# Antibody substitutions against a DUF503 domain-containing protein

The target was a DUF503 domain-containing protein from a Thermotogota bacterium, possibly a single domain of it: MWGVSMALGYGTLQLRLFGISSLKEKRSITKSLLNDIRKRFNVSVIESGSNDSKLILEISYAIVARTRAEVDSISDSLVRFIEDFKGYQIVSERRESW

The starting antibody Fv, with its heavy chain (HC) and light chain (LC) each numbered sequentially: VH: QVQLQQSGADLVRPGASVKLSCTASGFSPNDNVSHWVKQRPEQGLEWIGRINLLTGKTKYAPKFQDKATLTADTSSNTAYLQLSSLTSEDTAVYYCGRLHEIPSWGQGTTLTVSS VL: DIVMTQSQKLMSTSVGDRVSITCKASQIVYPSLAWYQQKPGQSPKPLIYLASDRHTGVPDRFTGSGSGTDFTLTINNVQSDDLADYFCLQEFSRPLTFGAGTKLELK

Folding the sequences together gives this model.
């Protein structure tokens, strides 16, 4: 087992979008959201699916931290950020850590 | 830009309940989370909670969990703050706001609780 | 709850001066720190988000800085229109919490 002082995590969120009239508008909103996440959290994040949907935005992120508790805390903070400051509905969340 | 119009000032008796409103106008497709803040001169600004206007889901600061109830009417783009069992401690200015990347605050509603 | 401390309650200054208003969090909140201006009888006006980014329309004489737990709002070339209360807000975790404010007044 690699270093016991290190943990990895990733997660996937499916976000329901509201009031999106075009895929161009979706791409703009997606770029803005990913930039906001990168500014606030030390994570690697991408759009990971549903690219042609105006209703669903799927994003995936990866975390490295010292402990699994820290990975989970960062994941929780990212979910809170979306719930408290973005108008998206989280329709699914999956995460894993080691 | 979203503009927020709050209900007018209110004078109420202790023990009563009051429902304050906050109506949004303008367009922002991702601006659906309404926050509420209480301001008193000696205690400053206190976050009450927030509501998602589309889903109705709420979160409250612990000290307001038994005092405040947030509801919404999506058809009128209006958020409501209901305060129950009013005391003099509830005398304050109440703001609604959006704390998105372009924040917007309502004009405030002055609530006075007086015997 | 995260406690936001603004150690200076009142600061006296002169037009043209440079002032620095501090805000300290009881735990790490960077970069989720905002600064607001409020004048009597008015709603809070946003100045800074993400610790250092100015909102649209805010003069560039307002500068936010800091990291971790320690944050500063700097006002260069103070104008009479800048006389107001200034407070910080952490947006890192629930409940959202505000500093008690720093009042800026002219000598």
């Amino acid at each position: 087992m690699w270093g016991v002082s290190m943990a990895l995590g990733y997660g996937t969120l499916q976000l329901r979008l509201f009031g999106i009239s075009s895929l161009k508008e979706k791409r703009s909103i997606t770029k803005s959201l990913l930039n906001d996440i990168r500014k606030r959290f030390n994570v690697s994040v991408i759009e990971s699916g549903s690219n042609d949907s105006k209703l669903i935005l799927e994003i995936s992120y990866a975390i490295v931290a010292r402990t699994r508790a820290e990975v989970d805390s960062i994941s929780d903070s990212l979910v809170r950020f979306i719930e408290d400051f973005k108008g998206y509905q989280i329709v699914s969340e999956r995460r894993e850590s080691w | 830009q979203v503009q927020l119009q709050q209900s007018g000032a209110d004078l109420v008796r202790p023990g009563a309940s009051v429902k304050l409103s906050c109506t949004a106008s303008g367009f922002s497709p991702n601006d659906n989370v309404s926050h509420w803040v209480k301001q008193r001169p000696e205690q400053g600004l206190e976050w009450i909670g927030r509501i998602n206007l589309l889903t109705g889901k709420t979160k409250y600061a612990p000290k307001f969990q038994d005092k405040a109830t947030l509801t919404a009417d999506t058809s009128s783009n209006t958020a409501y703050l209901q305060l129950s069992s009013l005391t003099s401690e509830d005398t304050a200015v109440y703001y609604c706001g959006r704390l998105h990347e372009i924040p917007s605050w309502g004009q405030g509603t002055t609530l006075t609780v007086s015997s | 709850d995260i406690v936001m401390t603004q150690s200076q309650k009142l600061m006296s200054t002169s037009v043209g001066d440079r002032v620095s208003i501090t805000c300290k969090a009881s735990q790490i909140v960077y970069p989720s720190l905002a600064w607001y201006q409020q004048k009597p009888g008015q709603s809070p006006k946003p100045l800074i988000y993400l610790a250092s980014d100015r909102h649209t329309g805010v003069p560039d004489r307002f500068t936010g800085s800091g990291s971790g737990t320690d944050f500063t709002l700097t006002i260069n070339n103070v104008q009479s229109d800048d006389l107001a209360d200034y407070f910080c807000l952490q947006e890192f975790s629930r409940p959202l919490t505000f500093g008690a404010g720093t009042k800026l007044e002219l000598k």

All structures and binding outcomes described here were predicted computationally, not measured.

## Around target R40, D84 and F85

The first step combined LC L50E with LC E91V, and predicted binding was greatly reduced relative to the starting design. LC L50, in CDR-L2, had rested against K39 and R40 on a target helix, and LC E91, in CDR-L3, against target F85. The variant could not be placed reliably on the target, so its contacts were unknown and neither substitution could be singled out. Both were discarded.

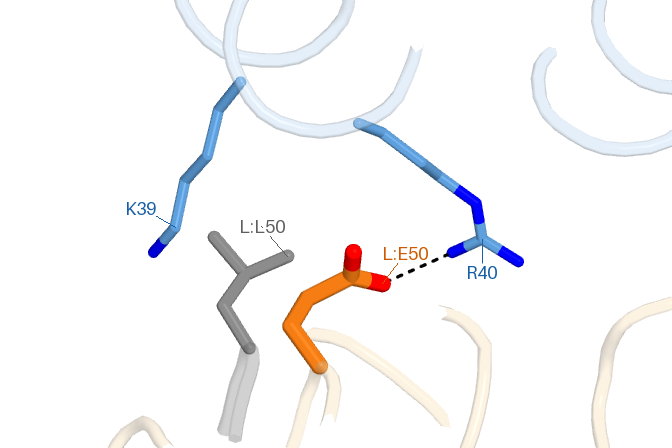
LC L50E beside target K39 and R40, with the old side chain in gray, the new one in orange and target residues in blue. Here and below, any dashes link polar atoms that lie close in one sampled model; some don't hold up in repeat predictions, and the text doesn't count them.

Step 2, HC R50D in CDR-H2, had a strongly negative predicted effect. The arginine had formed a salt bridge with target D84, whereas the aspartate found no lasting partner. HC K57 paired with D84 instead, but HC H35 lost its hydrogen bond to the D84 backbone and HC L99 left target F85. Placing a negative charge near a target carboxylate probably unsettled this region, and the arginine stayed.

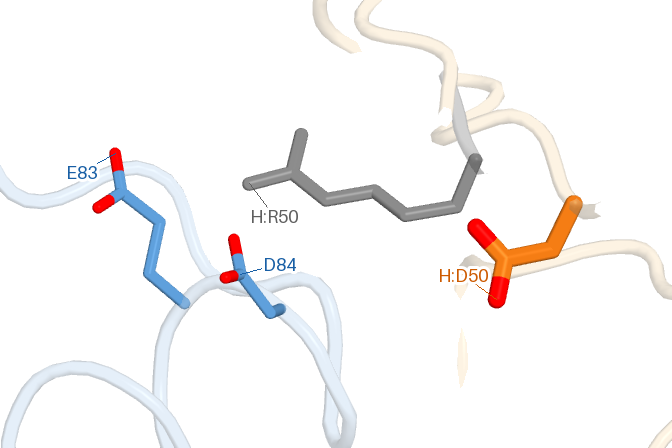
HC R50D with target E83 and D84.

In step 3, HC V33F and LC E91Q together sharply reduced predicted binding. HC V33, in CDR-H1, had lain against target D84, while the larger phenylalanine met target E83 and G87. LC Q91 still touched target F85. The antibody shifted, bringing HC P29 onto the target but breaking the HC H35 hydrogen bond and pulling HC L54 and T55 away from target F18 and Q89. The ring may have been too bulky, although the loss of the LC charge could also have mattered. Neither substitution was kept.

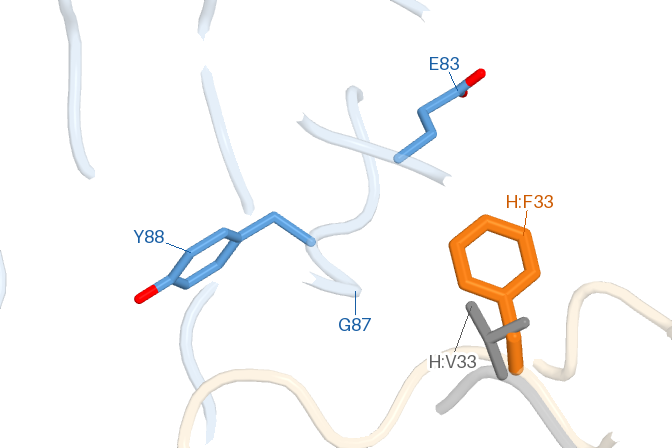
HC V33F with target E83, G87 and Y88, the old binder laid onto the new pose.

With HC N52D in step 4, predicted binding was much reduced. This CDR-H2 asparagine had only grazed target G87 and Y88, and the aspartate grazed G87, so the contacts did little to explain the result. One possibility is that a carboxylate was poorly suited to lying near backbone carbonyls, to which an amide can donate a hydrogen bond. The asparagine was retained.

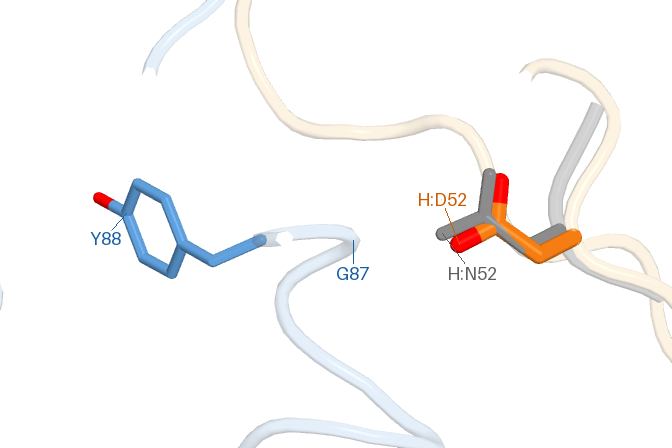
HC N52D with target G87 and Y88.

Step 5 introduced LC L96I in CDR-L3 and left predicted binding essentially unchanged. Both side chains lay against target F85, suggesting that the ring accepted either aliphatic shape. A new hydrogen bond from the LC F92 backbone to target R80 brought no evident benefit. The starting design remained the best design so far.

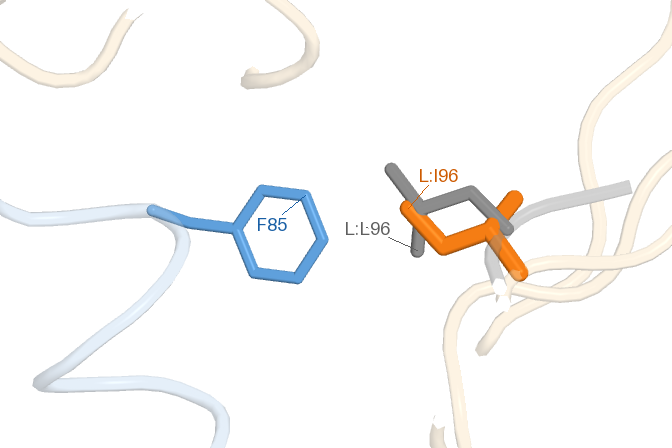
LC L96I with target F85.

## Heavy chain loops and the neighbouring CDR-L3

Step 6 paired HC N32T with HC T55I, and the predicted effect was positive. In CDR-H1, HC N32 had sat against target G87, which the threonine only brushed. In CDR-H2, HC T55 had contacted target Q89, and the isoleucine kept that contact while also reaching F18 on a target strand. Extra hydrophobic surface against an aromatic ring was a plausible source of the gain, but the substitutions were not tested separately. Both were carried forward in the new best design so far.

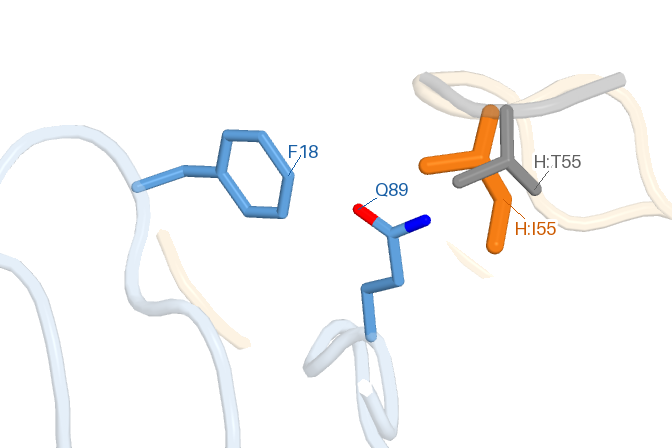
HC T55I with target F18 and Q89.

LC R94P, in step 7, reduced predicted binding severely. This CDR-L3 arginine had lain along target R80 and formed salt bridges with target E83 and D84, all on the same helix. Proline, short and uncharged, scarcely reached R80 and D84. HC H35 also lost its hold on D84, and HC L99 came away from target F85, which suggested that the arginine helped seat both chains. The substitution was dropped.

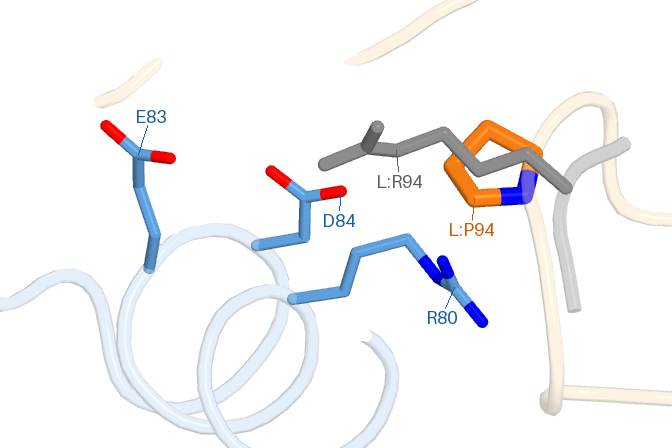
LC R94P with target R80, E83 and D84.

In step 8, HC H100E in CDR-H3 improved predicted binding. The histidine had made only marginal contact with target D36, F85 and K86. The glutamate formed a salt bridge with target R40 and lay against both R40 and F85. It appeared to suit the site by offering an acidic tip to the arginine and a nonpolar stem to the ring. HC N52 also gained a hydrogen bond to the backbone of target G87. This variant became the best design so far.

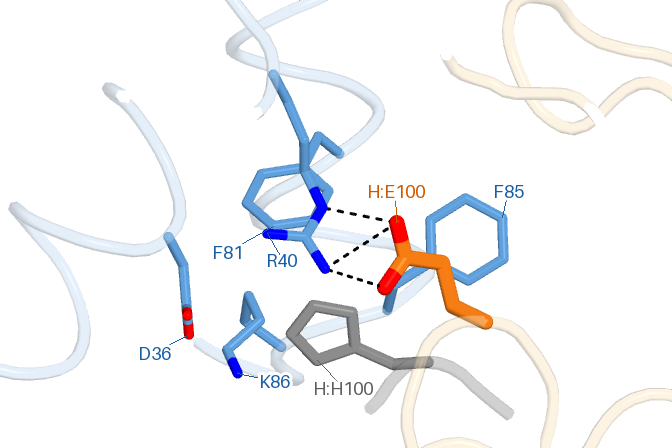
HC H100E with target D36, R40, F81, F85 and K86.

The predicted effect of HC N52T, in step 9, was strongly negative. The hydrogen bond to the target G87 backbone disappeared, and the threonine merely skimmed target E83. Further away, HC E100 lost its salt bridge with target R40, and HC H35 no longer touched target F85. Together with the earlier aspartate, this suggested that the position needed both the reach and the hydrogen bond donor of the asparagine amide, which was retained.

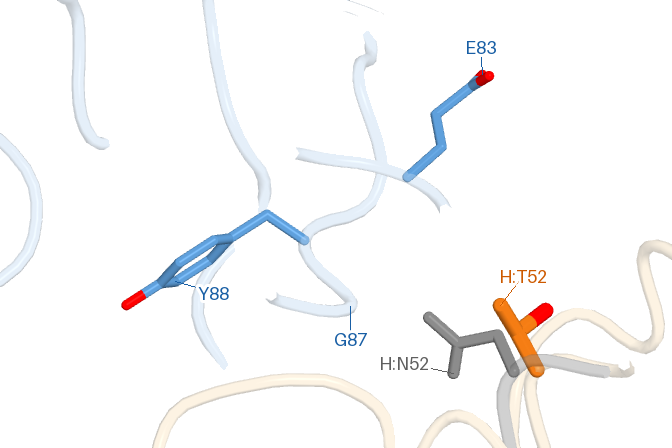
HC N52T with target E83, G87 and Y88.

## CDR-L3 and the helix from target S73 to F85

Step 10 tested LC R94M, and predicted binding was reduced. Methionine lay against target D84 and F85 but could not reproduce the arginine's salt bridges. HC K57 and K59 paired with target E83 and D84 instead, while HC V33 and H35 lost their contacts with D84. A long, flexible side chain seemed to fill some of the space without making up for the missing charge, and it was not adopted.

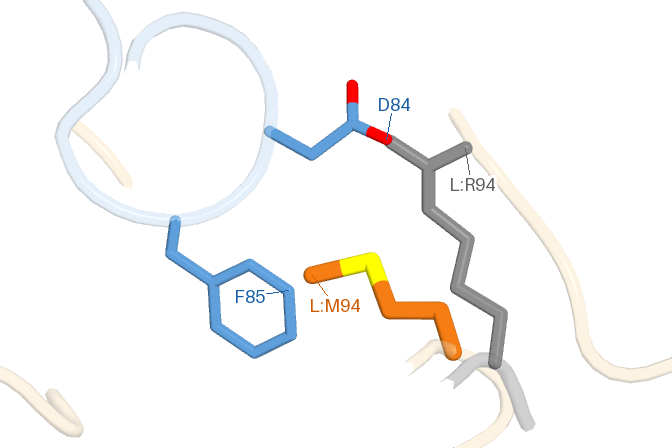
LC R94M with target D84 and F85, the old binder laid onto the new pose.

LC R94Y followed in step 11, with a large reduction in predicted binding. No dependable arrangement of the complex emerged, so the tyrosine's contacts could not be described. A neutral, rigid ring was presumably a poor replacement for a flexible cation beside target E83 and D84. The arginine again stayed.

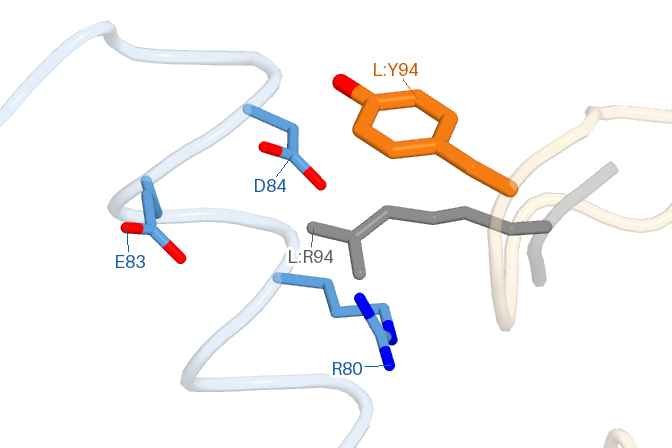
LC R94Y with target R80, E83 and D84.

With LC F92W in step 12, predicted binding was improved. The CDR-L3 phenylalanine had rested on target S77. Tryptophan kept that contact, extended to target F41 and I74, and hydrogen bonded to target S73, while its backbone hydrogen bonded to S77. The indole probably suited this mixed patch because it combines a broad hydrophobic face with an NH donor. The substitution was carried forward in the best design so far.

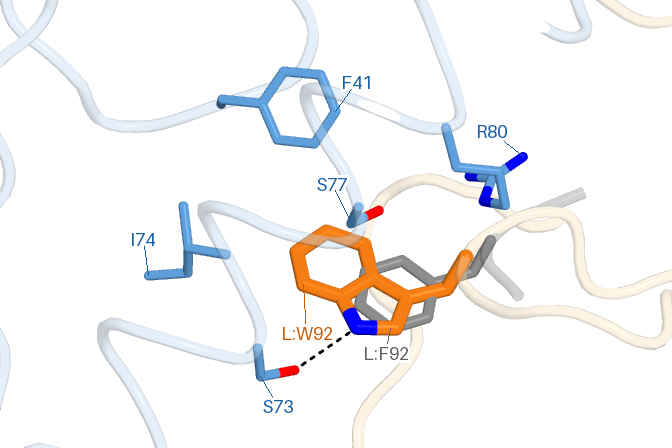
LC F92W with target F41, S73, I74, S77 and R80.

Step 13 combined HC E100D and LC R94K, and the predicted effect was strongly negative. HC E100 had been pairing with target R40 and touching target F81 and F85, while LC R94 bridged target E83 and D84. The variant yielded no trustworthy placement on the target. Both charges were preserved, so reach or geometry probably mattered: aspartate is shorter than glutamate, and lysine lacks the broad guanidinium group. The loss could not be assigned to either substitution, and both were discarded.

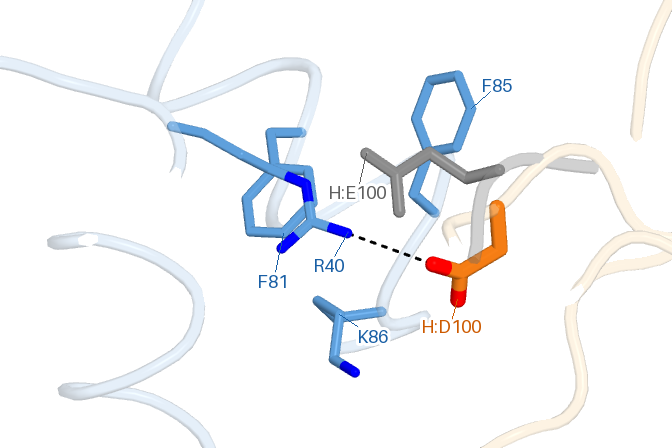
HC E100D with target R40, F81, F85 and K86.

## CDR-H1, CDR-H2 and CDR-L2

In step 14, HC N30L together with HC I55K greatly reduced predicted binding. At HC position 30, in CDR-H1, leucine brushed target K86 just as asparagine had. At HC position 55, the isoleucine's close fit against target F18 and Q89 gave way to a glancing contact from lysine, and HC E100 also lost touch with target F81. Exchanging a hydrophobic side chain for a charged one beside F18 was the likelier cause, though it was not isolated. The pair was not kept.

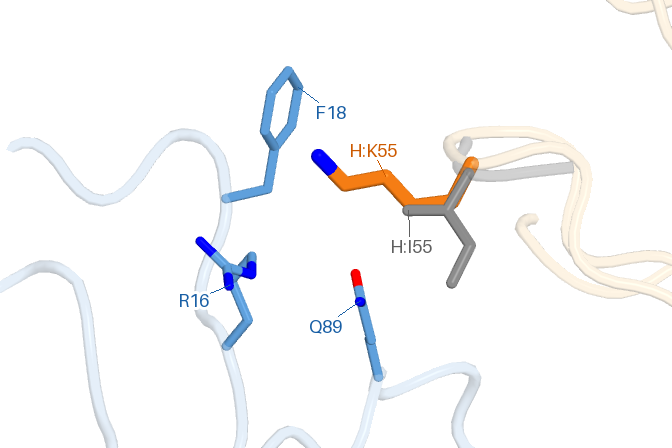
HC I55K with target R16, F18 and Q89.

HC N30T, in step 15, left predicted binding about the same. The faint contact with target K86 was lost, and the threonine made no persistent contact of its own. The asparagine therefore seemed to contribute little in this design, and the best design so far was unchanged.

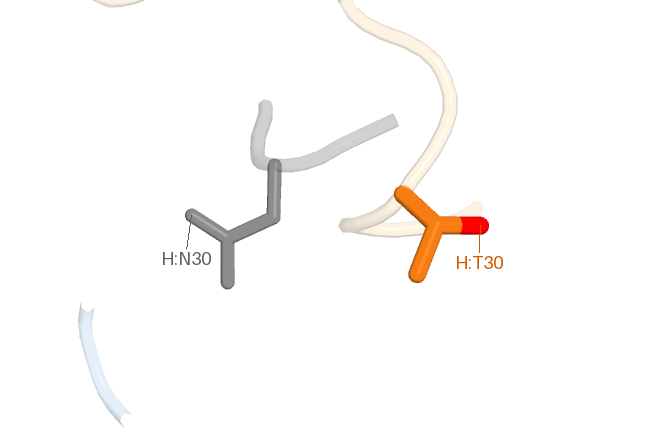
HC N30T, with the old binder laid onto the new pose and no target residue close enough to be drawn.

Step 16, LC R94 and the other positions being left as they were, made the substitution LC L50I, with a neutral predicted effect. Like leucine, isoleucine lay against target K39 and R40. Both are aliphatic and similar in size, which probably let either sit against the hydrocarbon stems of these basic residues. Leucine was retained.

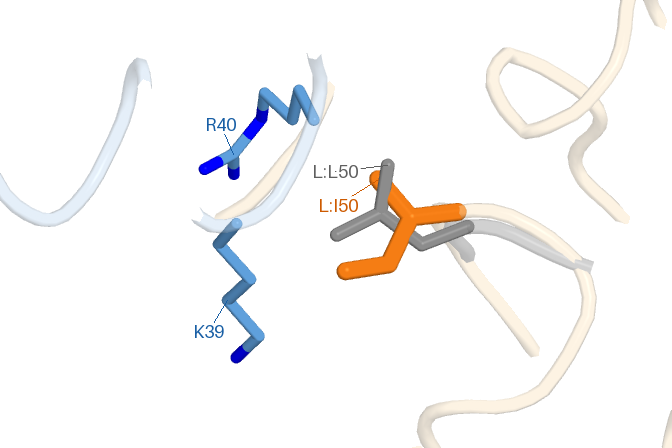
LC L50I with target K39 and R40.

After LC R94H in step 17, predicted binding was sharply reduced. Histidine contacted target D84 and F85 without forming salt bridges, and the antibody shifted. As with methionine, HC K57 and K59 took over target E83 and D84, while HC V33 and H35 lost their contacts with D84. Short and mostly neutral, histidine apparently could not hold the acidic pair as arginine did, and it was set aside.

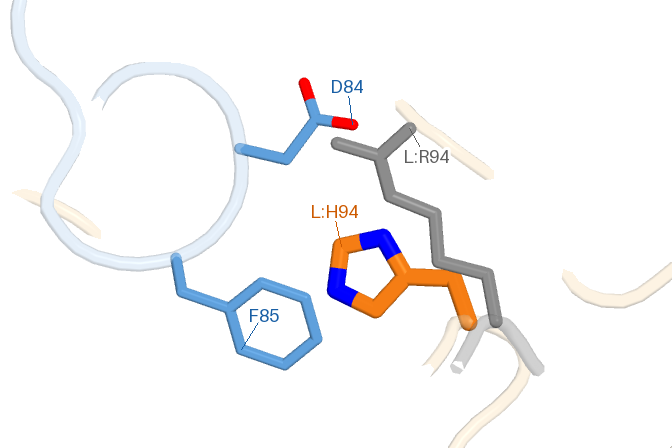
LC R94H with target D84 and F85, the old binder laid onto the new pose.

Step 18 introduced LC L50Y, and the predicted effect was strongly negative. Tyrosine stayed against target R40 but lost the leucine's contact with target K39. That modest change did not fully explain the size of the loss. Given that isoleucine had been tolerated, the larger, flat ring may have fitted poorly against the helix. It was not adopted.

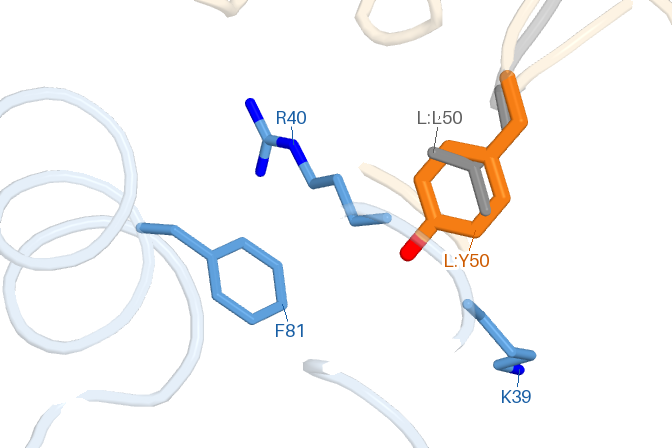
LC L50Y with target K39, R40 and F81.

## The whole interface

The best design overall came from step 12 and carried HC N32T, HC T55I, HC H100E and LC F92W. Its predicted binding was greatly improved over the start, and its interface was modelled with confidence.

Its sequence was: VH: QVQLQQSGADLVRPGASVKLSCTASGFSPNDTVSHWVKQRPEQGLEWIGRINLLIGKTKYAPKFQDKATLTADTSSNTAYLQLSSLTSEDTAVYYCGRLEEIPSWGQGTTLTVSS VL: DIVMTQSQKLMSTSVGDRVSITCKASQIVYPSLAWYQQKPGQSPKPLIYLASDRHTGVPDRFTGSGSGTDFTLTINNVQSDDLADYFCLQEWSRPLTFGAGTKLELK

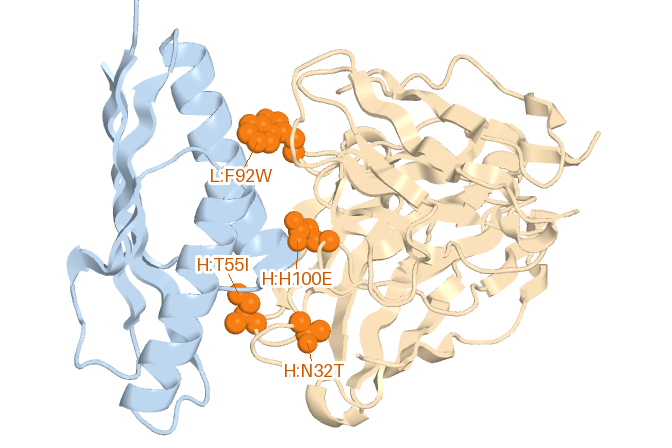
The whole final complex, with the target in pale blue, the binder in pale orange and the side chains that differ from the start as orange spheres.

## What the target wants from a binder

The predictions favored arginines at LC 94 and HC 50, the former pairing with target E83 and D84 and the latter with D84. Beside them, HC H35 and HC N52 hydrogen bonded to the backbones of target D84 and G87, and the compact HC V33 lay against D84. Target F85 was surrounded by HC H35, L99 and E100 and by LC E91 and L96, with isoleucine also tolerated at LC 96.

On the basic helix, the predictions favored glutamate at HC 100 to pair with target R40 and leucine or isoleucine at LC 50, next to the salt bridge between LC D53 and target K39. Tryptophan was preferred at LC 92, where it covered target F41, I74 and S77 and hydrogen bonded to S73. Isoleucine at HC 55 appeared to suit target F18, although it was only introduced alongside HC N32T.

The predictions argued against every replacement tried at LC 94, an acid at HC 50, aspartate or threonine at HC 52, and tyrosine at LC 50. Phenylalanine at HC 33, lysine at HC 55, aspartate at HC 100, lysine at LC 94, glutamate at LC 50 and neutral residues at LC 91 were disfavored only in pairs of substitutions, so their individual effects remained uncertain.